# Editing a nanobody against Vibrio TusB

The target is the sulfur relay protein TusB from Vibrio: MLHIIKTIDAIEDSLLFSHLDDQFILVEDAVYGLISQKVLNGPIKDHLDHCYALAQDVQARGLDVQSIFKSQLVDFDAFVGLTEMHIQTMTWE

The starting nanobody, numbered sequentially rather than by an antibody scheme: QVQLQESGGGLVQAGGSLRLSCAASGNRSGILPVGWYRQAPGKEREFVAAIFFKDSTDYADSVKGRFTISRDNAKNTVYLQMNSLKPEDTAVYYCASGFGTYWGQGTQVTVSS

The predicted pose of the binder on its target:
Amino acid sequence: MLHIIKTIDAIEDSLLFSHLDDQFILVEDAVYGLISQKVLNGPIKDHLDHCYALAQDVQARGLDVQSIFKSQLVDFDAFVGLTEMHIQTMTWE
Amino acid sequence: QVQLQESGGGLVQAGGSLRLSCAASGNRSGILPVGWYRQAPGKEREFVAAIFFKDSTDYADSVKGRFTISRDNAKNTVYLQMNSLKPEDTAVYYCASGFGTYWGQGTQVTVSS
């Protein structure tokens, strides 16, 4: 399952309902979590290697690309590809 | 959580080649987004190359055309092929994942003139 997370506050609920092979994408205001050590060291920490962020939302908010690991940024085309890898998607807000 | 280990660094003459490896353990998805970074003495760590979901790639301008990143998902390993090496490529090379939460210990690359 792919979890689409729209807010920082929704991160914990998405993790609670996740299974071993699930992946995550941070979109909209959830991308602010990437510049918060409290968020990065919180419950999401063990999932960050299978977590992505929508590049357009990072750029729209002026977040420092050097402080955000580039290989986990996805554009819209890559986001569509990520959704196609999963039988189901779930959105959290 | 993932653990990362680099290998393949060493001493090479200018114009030579090296291949770095980043081996991952504990990877849940089988697809590991990885970037290579390097740090020269007295300088800040800088981006070198990244491999994305679906194997698309990005490179720093200073290494484009000389370095090639690739991935073998069956081995959970990411490679950095470094050709036409220059003295300015001398640095400790790190692989990283998880938005910079997971880093390897680094491997030294030294390019002599």
């Amino acid at each position: 399952m792919l979890h689409i997370i729209k807010t920082i506050d929704a991160i914990e609920d998405s993790l609670l309902f996740s299974h071993l092979d699930d992946q995550f994408i941070l979109v909209e205001d959830a991308v602010y979590g990437l510049i918060s050590q409290k968020v990065l060291n919180g419950p999401i920490k063990d999932h960050l290697d299978h977590c992505y962020a929508l590049a357009q939302d990072v750029q729209a908010r002026g977040l420092d690309v050097q402080s955000i690991f580039k290989s986990q940024l996805v554009d819209f085309d890559a986001f569509v590809g990520l959704t196609e890898m999963h039988i189901q998607t779930m959105t959290w807000e | 959580q993932v653990q990362l280990q680099e290998s393949g660094g060493g001493l090479v003459q200018a114009g030579g080649s090296l291949r770095l490896s980043c081996a991952a353990s504990g990877n849940r998805s089988g697809i590991l987004p990885v970037g290579w970074y390097r740090q020269a003495p007295g300088k800040e760590r800088e981006f070198v190359a990244a491999i994305f979901f679906k194997d698309s790639t990005d490179y720093a301008d200073s290494v484009k055309g000389r370095f090639t990143i690739s991935r073998d998902n069956a081995k959970n390993t990411v490679y950095l092929q470094m050709n036409s090496l220059k003295p300015e490529d001398t640095a400790v090379y790190y692989c990283a994942s998880g938005f910079g939460t997971y880093w390897g210990q680094g491997t030294q690359v030294t390019v002599s003139s």

All structures and binding outcomes here are computed predictions, not laboratory measurements.

Variant 1. P33N/F52P/S97T edits all three binding loops of the starting design, the first reference. Pro33 in CDR1 rests on target Ser71 and Gln72, Phe52 in CDR2 rests on Lys70 and Ser71, and Ser97 in CDR3 grazes Asp49 and Gln72. In the model, the combination seems to help binding, and it becomes the reference. Asn33 hydrogen-bonds to target Tyr52 and the Asp49 backbone, while Pro52 and Thr97 make little contact. The new bonds may contribute, but no edit is isolated.

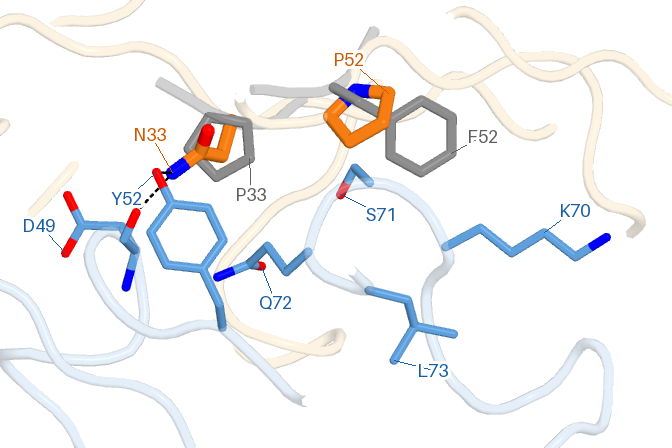
P33N and F52P near target Asp49, Tyr52, Ser71 and Gln72, with old side chains gray, new ones orange and target residues blue. Here and below, any dashes link polar atoms that lie close in one sampled model; some don't hold up in repeat predictions, and the text doesn't count them.

Variant 2. A50K/T97V/G100S replaces CDR2's Ala50, which lies against target Ser71, and two CDR3 residues that only brush the target, Thr97 at Asp49 and Gln72 and Gly100 at Phe69. In this binder, the edits sharply reduce predicted binding. No reliable complex emerges. A lysine near target Lys70 could be repelled, though any of the three edits may be responsible.

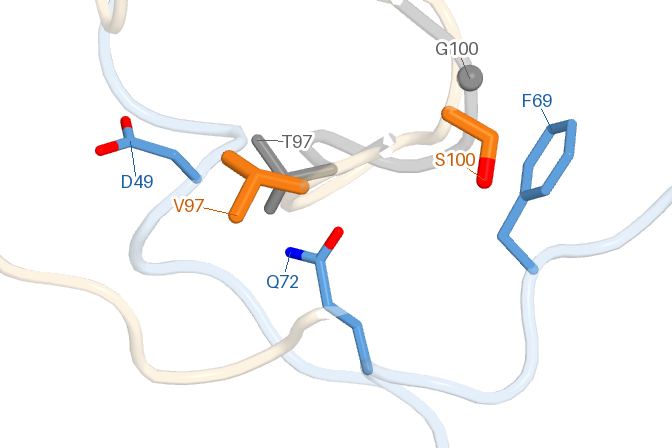
T97V and G100S laid onto the earlier pose, with target Asp49, Phe69 and Gln72.

Variant 3. K54G/F99R removes CDR2's Lys54 from target Ala78 and replaces CDR3's Phe99, which nestles among target Leu34, Cys51, Tyr52, Ala53, Phe69 and Gln72. The resulting nanobody is predicted to bind far more loosely than the reference, and its placement is uncertain. Putting a charge in that largely nonpolar pocket is the likelier cause, although K54G may contribute.

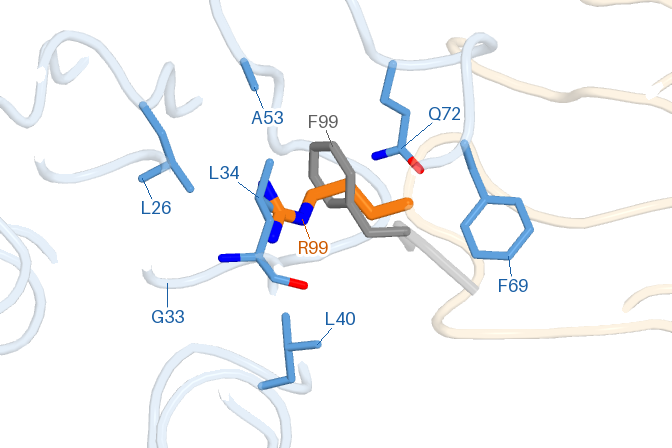
F99R laid onto the earlier pose, with target Leu34, Ala53, Phe69 and Gln72.

Variant 4. N33L/V34M/G100T exchanges Asn33, bonded to target Asp49 and Tyr52, along with Val34 and Gly100, which skim Ser71 and Phe69 respectively. When these edits are introduced, the predicted complex is much weaker and has no dependable geometry. Leucine cannot make asparagine's side-chain bonds, but crowding by the larger residues is also plausible.

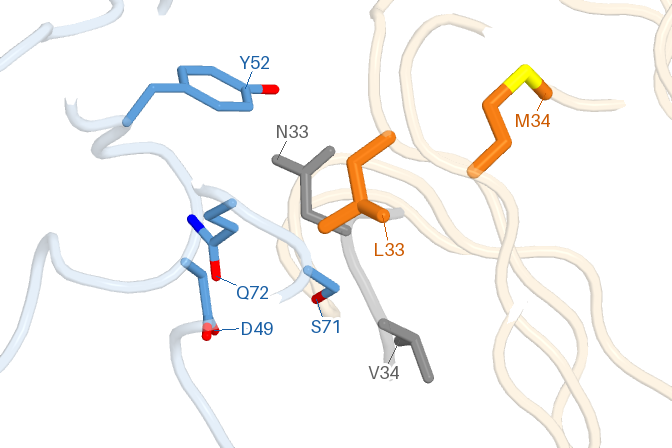
N33L and V34M near target Asp49, Tyr52, Ser71 and Gln72.

Variant 5. N33V/G100A/Y102F alters the same Asn33 and Gly100, plus CDR3's Tyr102, which hydrogen-bonds to the backbone of target Lys45. As far as predicted binding goes, the set is about neutral, and the reference stays. Val33 sits against target Tyr52 and Gln72, Ala100 against Phe69, and Phe102 against Lys45. The lost hydrogen bonds are apparently dispensable or offset by this packing.

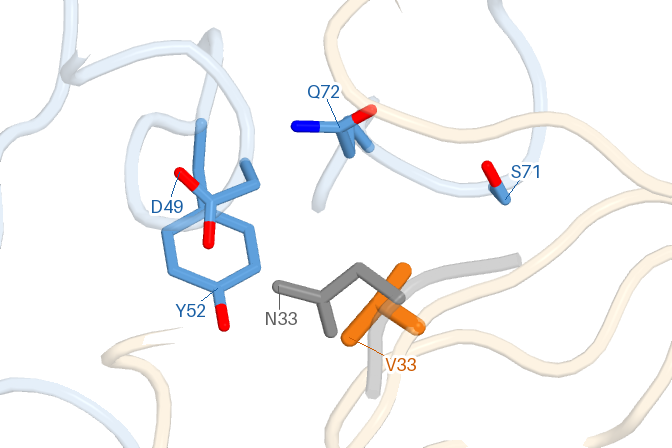
N33V beside target Asp49, Tyr52, Ser71 and Gln72.

Variant 6. G98P changes a CDR3 glycine whose backbone hydrogen-bonds to target Gln72. Under this edit, predicted affinity goes down steeply, and the model cannot settle on a complex. Proline adds a ring, lacks an amide hydrogen and restricts the backbone, any of which could disrupt the close approach beside the binder's Phe99.

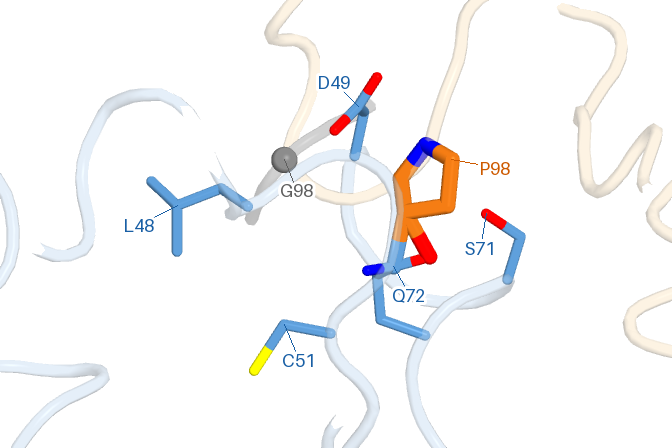
G98P with target Leu48, Asp49, Ser71 and Gln72.

Variant 7. G35R replaces a CDR1 glycine that just reaches target Ser71. The edit seems to hurt predicted binding severely, leaving no credible arrangement of the two proteins. There is probably too little room here for a long, charged side chain.

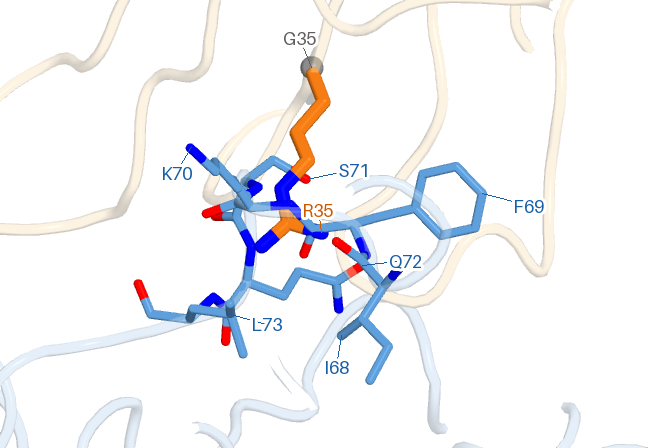
G35R laid onto the earlier pose, with target Ile68, Phe69, Lys70 and Ser71.

Variant 8. G100M/T101W/Y102R rewrites the end of CDR3, where Gly100 grazes target Phe69, Thr101 lies on Lys45 and Leu48, and Tyr102 bonds to the Lys45 backbone. In this binder, the edits greatly reduce modelled binding, and no trustworthy structure results. Added bulk may prevent the loop from seating, and Arg102 brings a positive charge toward target Lys45.

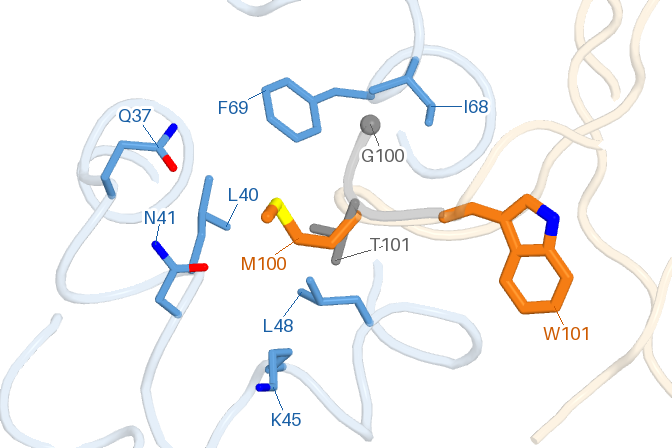
T101W and G100M near target Lys45, Leu48, Ile68 and Phe69.

Variant 9. G30R/A50Y enlarges CDR1's Gly30, in glancing contact with target His50, and CDR2's Ala50, against Ser71. The result is predicted to bind more tightly than the reference and replaces it. Arg30 lies along target Gln23, Met85 and His86, hydrogen-bonding to His86 and the Met85 backbone, while Tyr50 covers Lys70 and Ser71. The binder's Arg28 gains bonds to target His19, Leu20 and Asp49. The broader interface seems to outweigh the loss of two links, binder Asn33 to target Asp49 and the salt bridge from binder Asp58 to target Lys70.

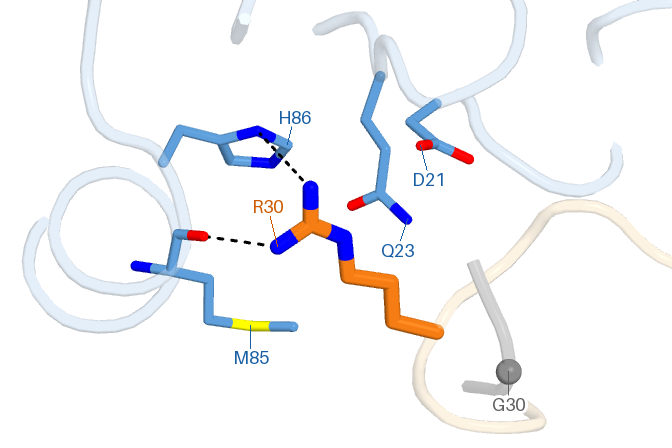
G30R, with the old binder laid onto the new pose, near target Asp21, Gln23, Met85 and His86.

Variant 10. D55Q changes a CDR2 aspartate that has no lasting contact with the target. When it is introduced, the predicted complex is tighter, and this variant becomes the reference. Gln55 hydrogen-bonds to the backbone of target Leu73 and Asp75 and lies against Val74, Asp75 and Ala78. Glutamine likely suits the site because it reaches farther, can donate hydrogen bonds and carries no negative charge toward Asp75.

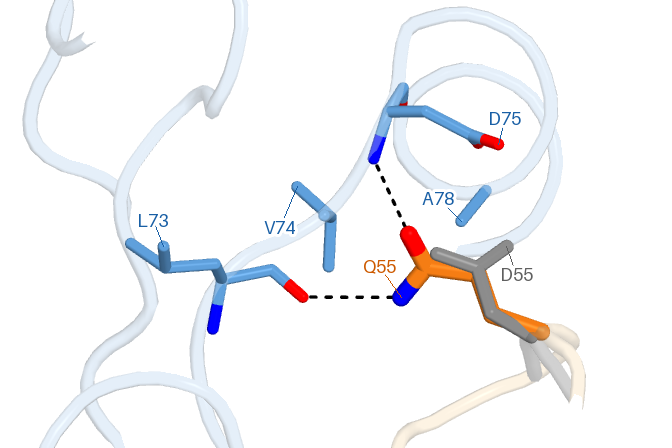
D55Q with target Leu73, Val74, Asp75 and Ala78.

Variant 11. N27T replaces a CDR1 asparagine that lightly touches target Asp49. For predicted binding, the edit is detrimental. Thr27 gains a hydrogen bond to Asp49, but the binder's Ser29 loses its backbone bond to that same residue. The exchange may leave the loop less well seated, so a new bond need not be a net gain.

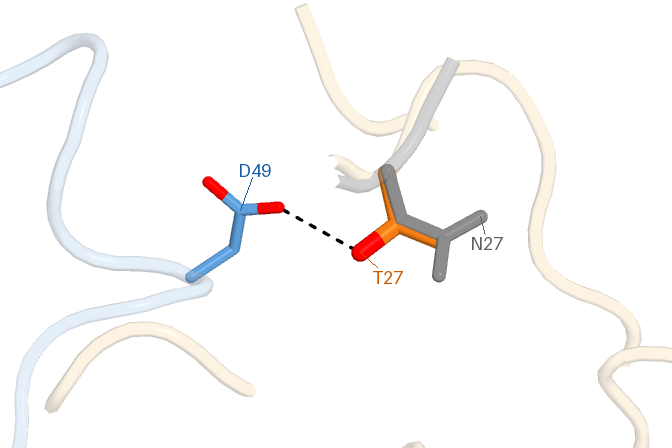
N27T beside target Asp49.

Variant 12. Y50D/G98S changes Tyr50, lying over target Lys70 and Ser71, and Gly98, bonded through its backbone to Gln72. Under these edits, computed affinity goes far down. The binder shifts: Asp50 hardly reaches the target, Ser98 bonds instead to target Asp49 and Ser71, and the binder's Arg28 leaves Leu20. Lost aromatic packing and a displaced CDR3 could both contribute.

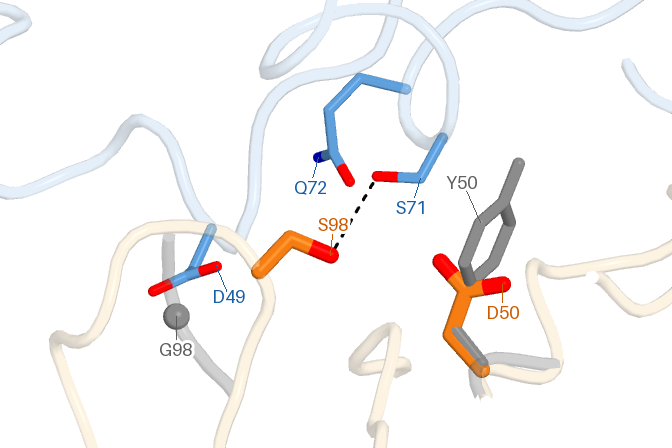
G98S and Y50D, with the old binder laid onto the new pose, near target Asp49, Ser71 and Gln72.

Variant 13. R28V/S29R/R30I recasts CDR1. Arg28 bonds to the backbone of target His19 and Leu20, Ser29 bonds to Asp49, and Arg30 bonds to His86 and the backbone of Asp21 and Met85. The set seems to hurt binding badly in the model. Val28 has no stable partner, Ile30 only skims target Gln23, and Arg29 lies against Asp21. The binder's Phe99 also loses its bond to target Gln72. Short nonpolar side chains presumably cannot replace the arginines' reach and hydrogen bonding.

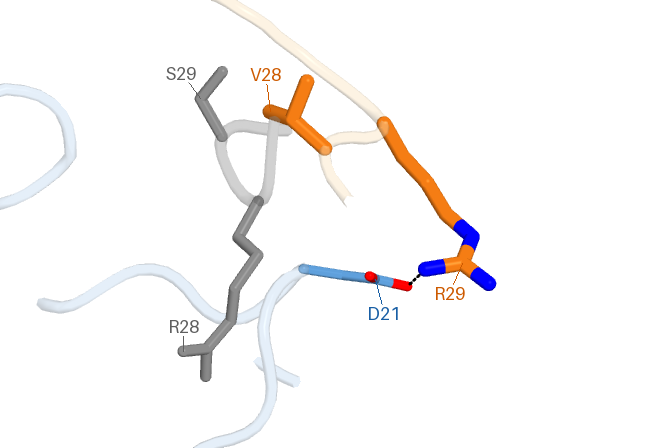
S29R and R28V, with the old binder laid onto the new pose, near target Asp21.

Variant 14. F53W/G100Y/T101W enlarges three residues. CDR2's Phe53 fits among target Tyr52, Ala78, Gly81, Leu82 and Met85, Gly100 now brushes Ile68, and Thr101 lies on Lys45 and Leu48. In this binder, the edits strongly reduce predicted binding, and the docking becomes unreliable. The larger rings may overfill the interface, though none is tested alone.

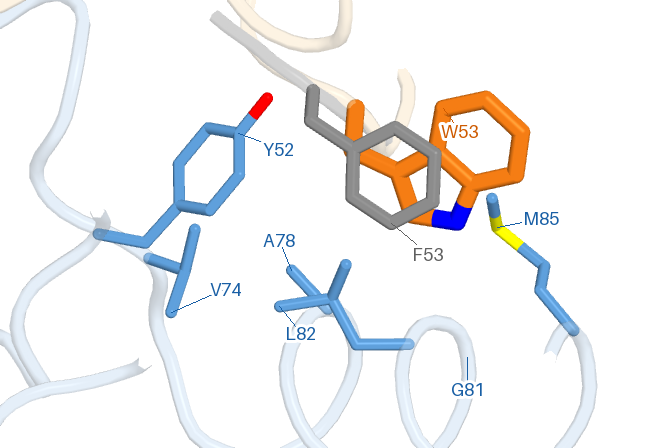
F53W among target Tyr52, Ala78, Gly81, Leu82 and Met85.

Variant 15. Q55G removes the side chain that bonds to the backbone of target Leu73 and Asp75. The resulting nanobody is predicted to bind much more loosely than the reference. Gly55 makes no persistent contact, the binder shifts, and its Arg28 loses bonds to target Leu20 and Asp49. Since glycine also removes aspartate's charge, the benefit of D55Q probably depends on glutamine's own contacts.

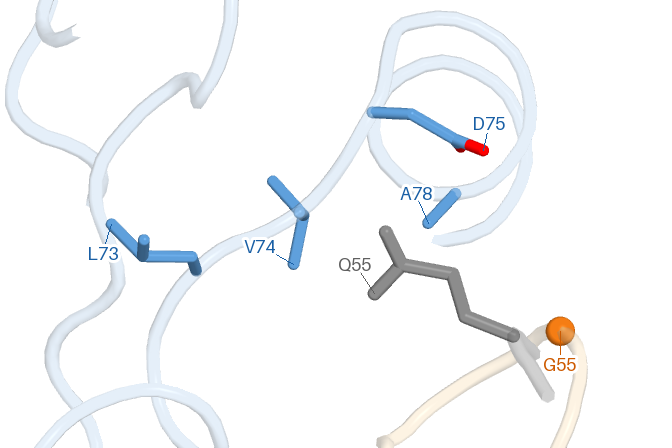
Q55G with target Leu73, Val74, Asp75 and Ala78.

Variant 16. G35N/Y102I changes Gly35, at the edge of target Ser71, and Tyr102, bonded to the Lys45 backbone. When the pair is introduced, the predicted complex is about as tight, and the reference is retained. Asn35 bonds to target Ser71 and the Ile68 backbone, and Ile102 rests on Asp49, but binder residues 28 to 30 each lose a hydrogen bond. Gains and losses may cancel, and position 35 apparently has room for a modest polar side chain.

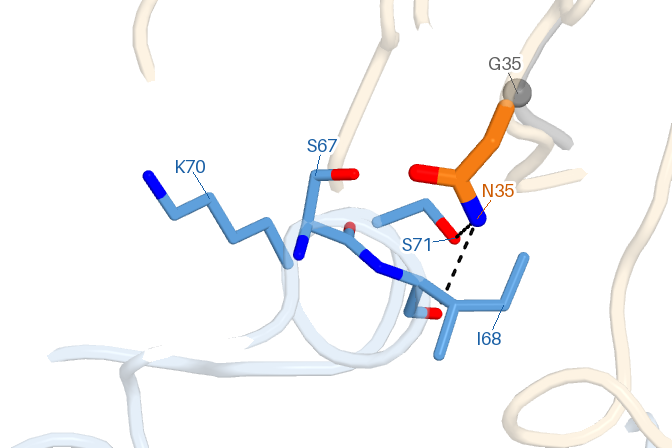
G35N near target Ser67, Ile68, Lys70 and Ser71.

Variant 17. S29D/G98A alters two residues with backbone hydrogen bonds, Ser29 to target Asp49 and Gly98 to Gln72. For predicted binding, the pair is highly detrimental, and no convincing complex forms. Asp29 could be repelled by target Asp49, and even a methyl group may crowd position 98.

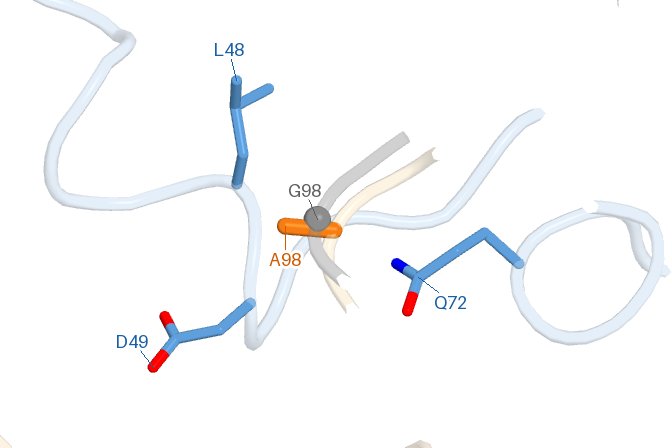
G98A with target Leu48, Asp49 and Gln72.

Variant 18. R28H/N33Y/G100V replaces Arg28, bonded to the backbone of target His19 and Leu20, Asn33, bonded to Tyr52, and Gly100, which grazes Ile68. Under these edits, expected affinity drops sharply, with no well-defined binding mode. Histidine lacks arginine's reach, and the other two edits add bulk where space may be scarce.

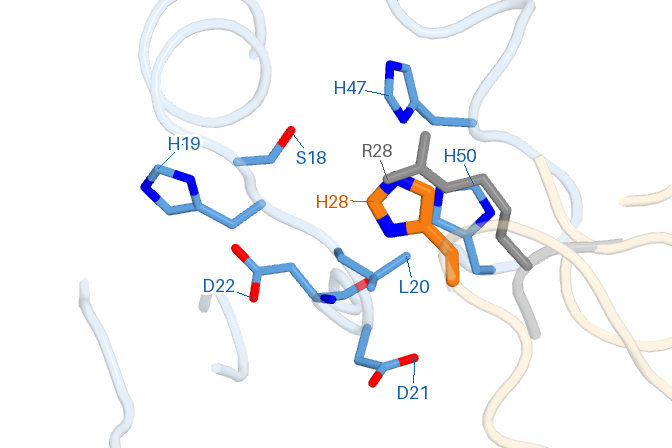
R28H near target His19, Leu20, Asp21 and His50.

Variant 19. Y50A/T97S/T101G trims Tyr50 from target Lys70 and Ser71, Thr97 from what is now a hydrogen bond to Gln72, and Thr101 from Lys45 and Leu48. The combination seems to hurt predicted binding greatly, and the complex cannot be modelled reliably. Ala50 and Ser97 both occur in the starting design, which casts suspicion on T101G or on the combined loss of packing.

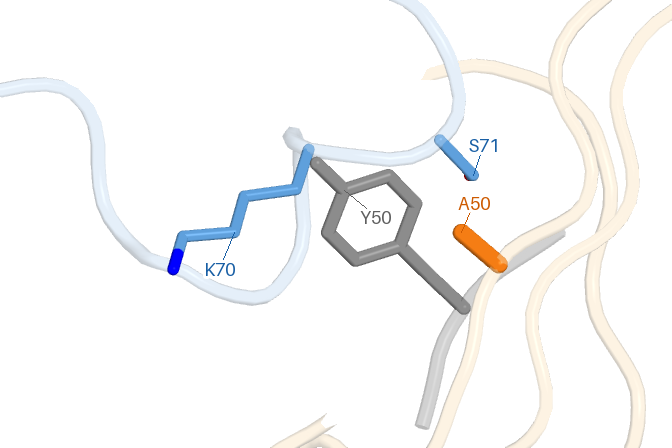
Y50A beside target Lys70 and Ser71.

The best design is variant 10, carrying G30R/P33N/A50Y/F52P/D55Q/S97T. It has a confidently modelled interface and is predicted to bind far better than the start.

Its sequence is: QVQLQESGGGLVQAGGSLRLSCAASGNRSRILNVGWYRQAPGKEREFVAYIPFKQSTDYADSVKGRFTISRDNAKNTVYLQMNSLKPEDTAVYYCATGFGTYWGQGTQVTVSS

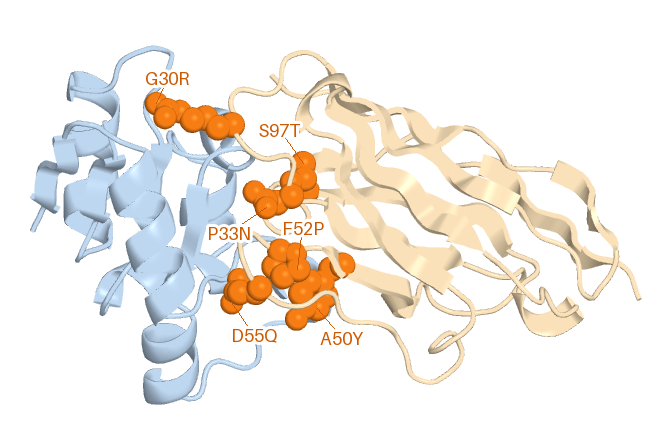
The final complex, with the target pale blue, the binder pale orange and side chains that differ from the start as orange spheres.

The predictions favor a binder with two aromatic anchors: Phe99 in the target pocket around Leu34, Ala53 and Phe69, and Phe53 against target Tyr52, Leu82 and Met85. Around them, they favor long polar side chains that reach the target's backbone, with Arg28 at His19 and Leu20, Arg30 at Asp21 and Met85, and Gln55 at Leu73 and Asp75. Tyr50 adds packing on target Lys70 and Ser71, and Thr101 on Lys45 and Leu48. Of these preferences, only Gln55 is supported by single edits.

Where the binder approaches closely, the predictions favor compact residues: glycine at 98, glycine or alanine at 100, asparagine or valine at 33, and glycine or asparagine at 35. Position 102 appears more tolerant, accepting tyrosine, phenylalanine or isoleucine in the combinations tried. The models argue against Pro98, Arg35, Thr27 and Gly55 individually and, less directly, against a charge at 99, extra bulk at 100 and 101, and shortening the CDR1 arginines.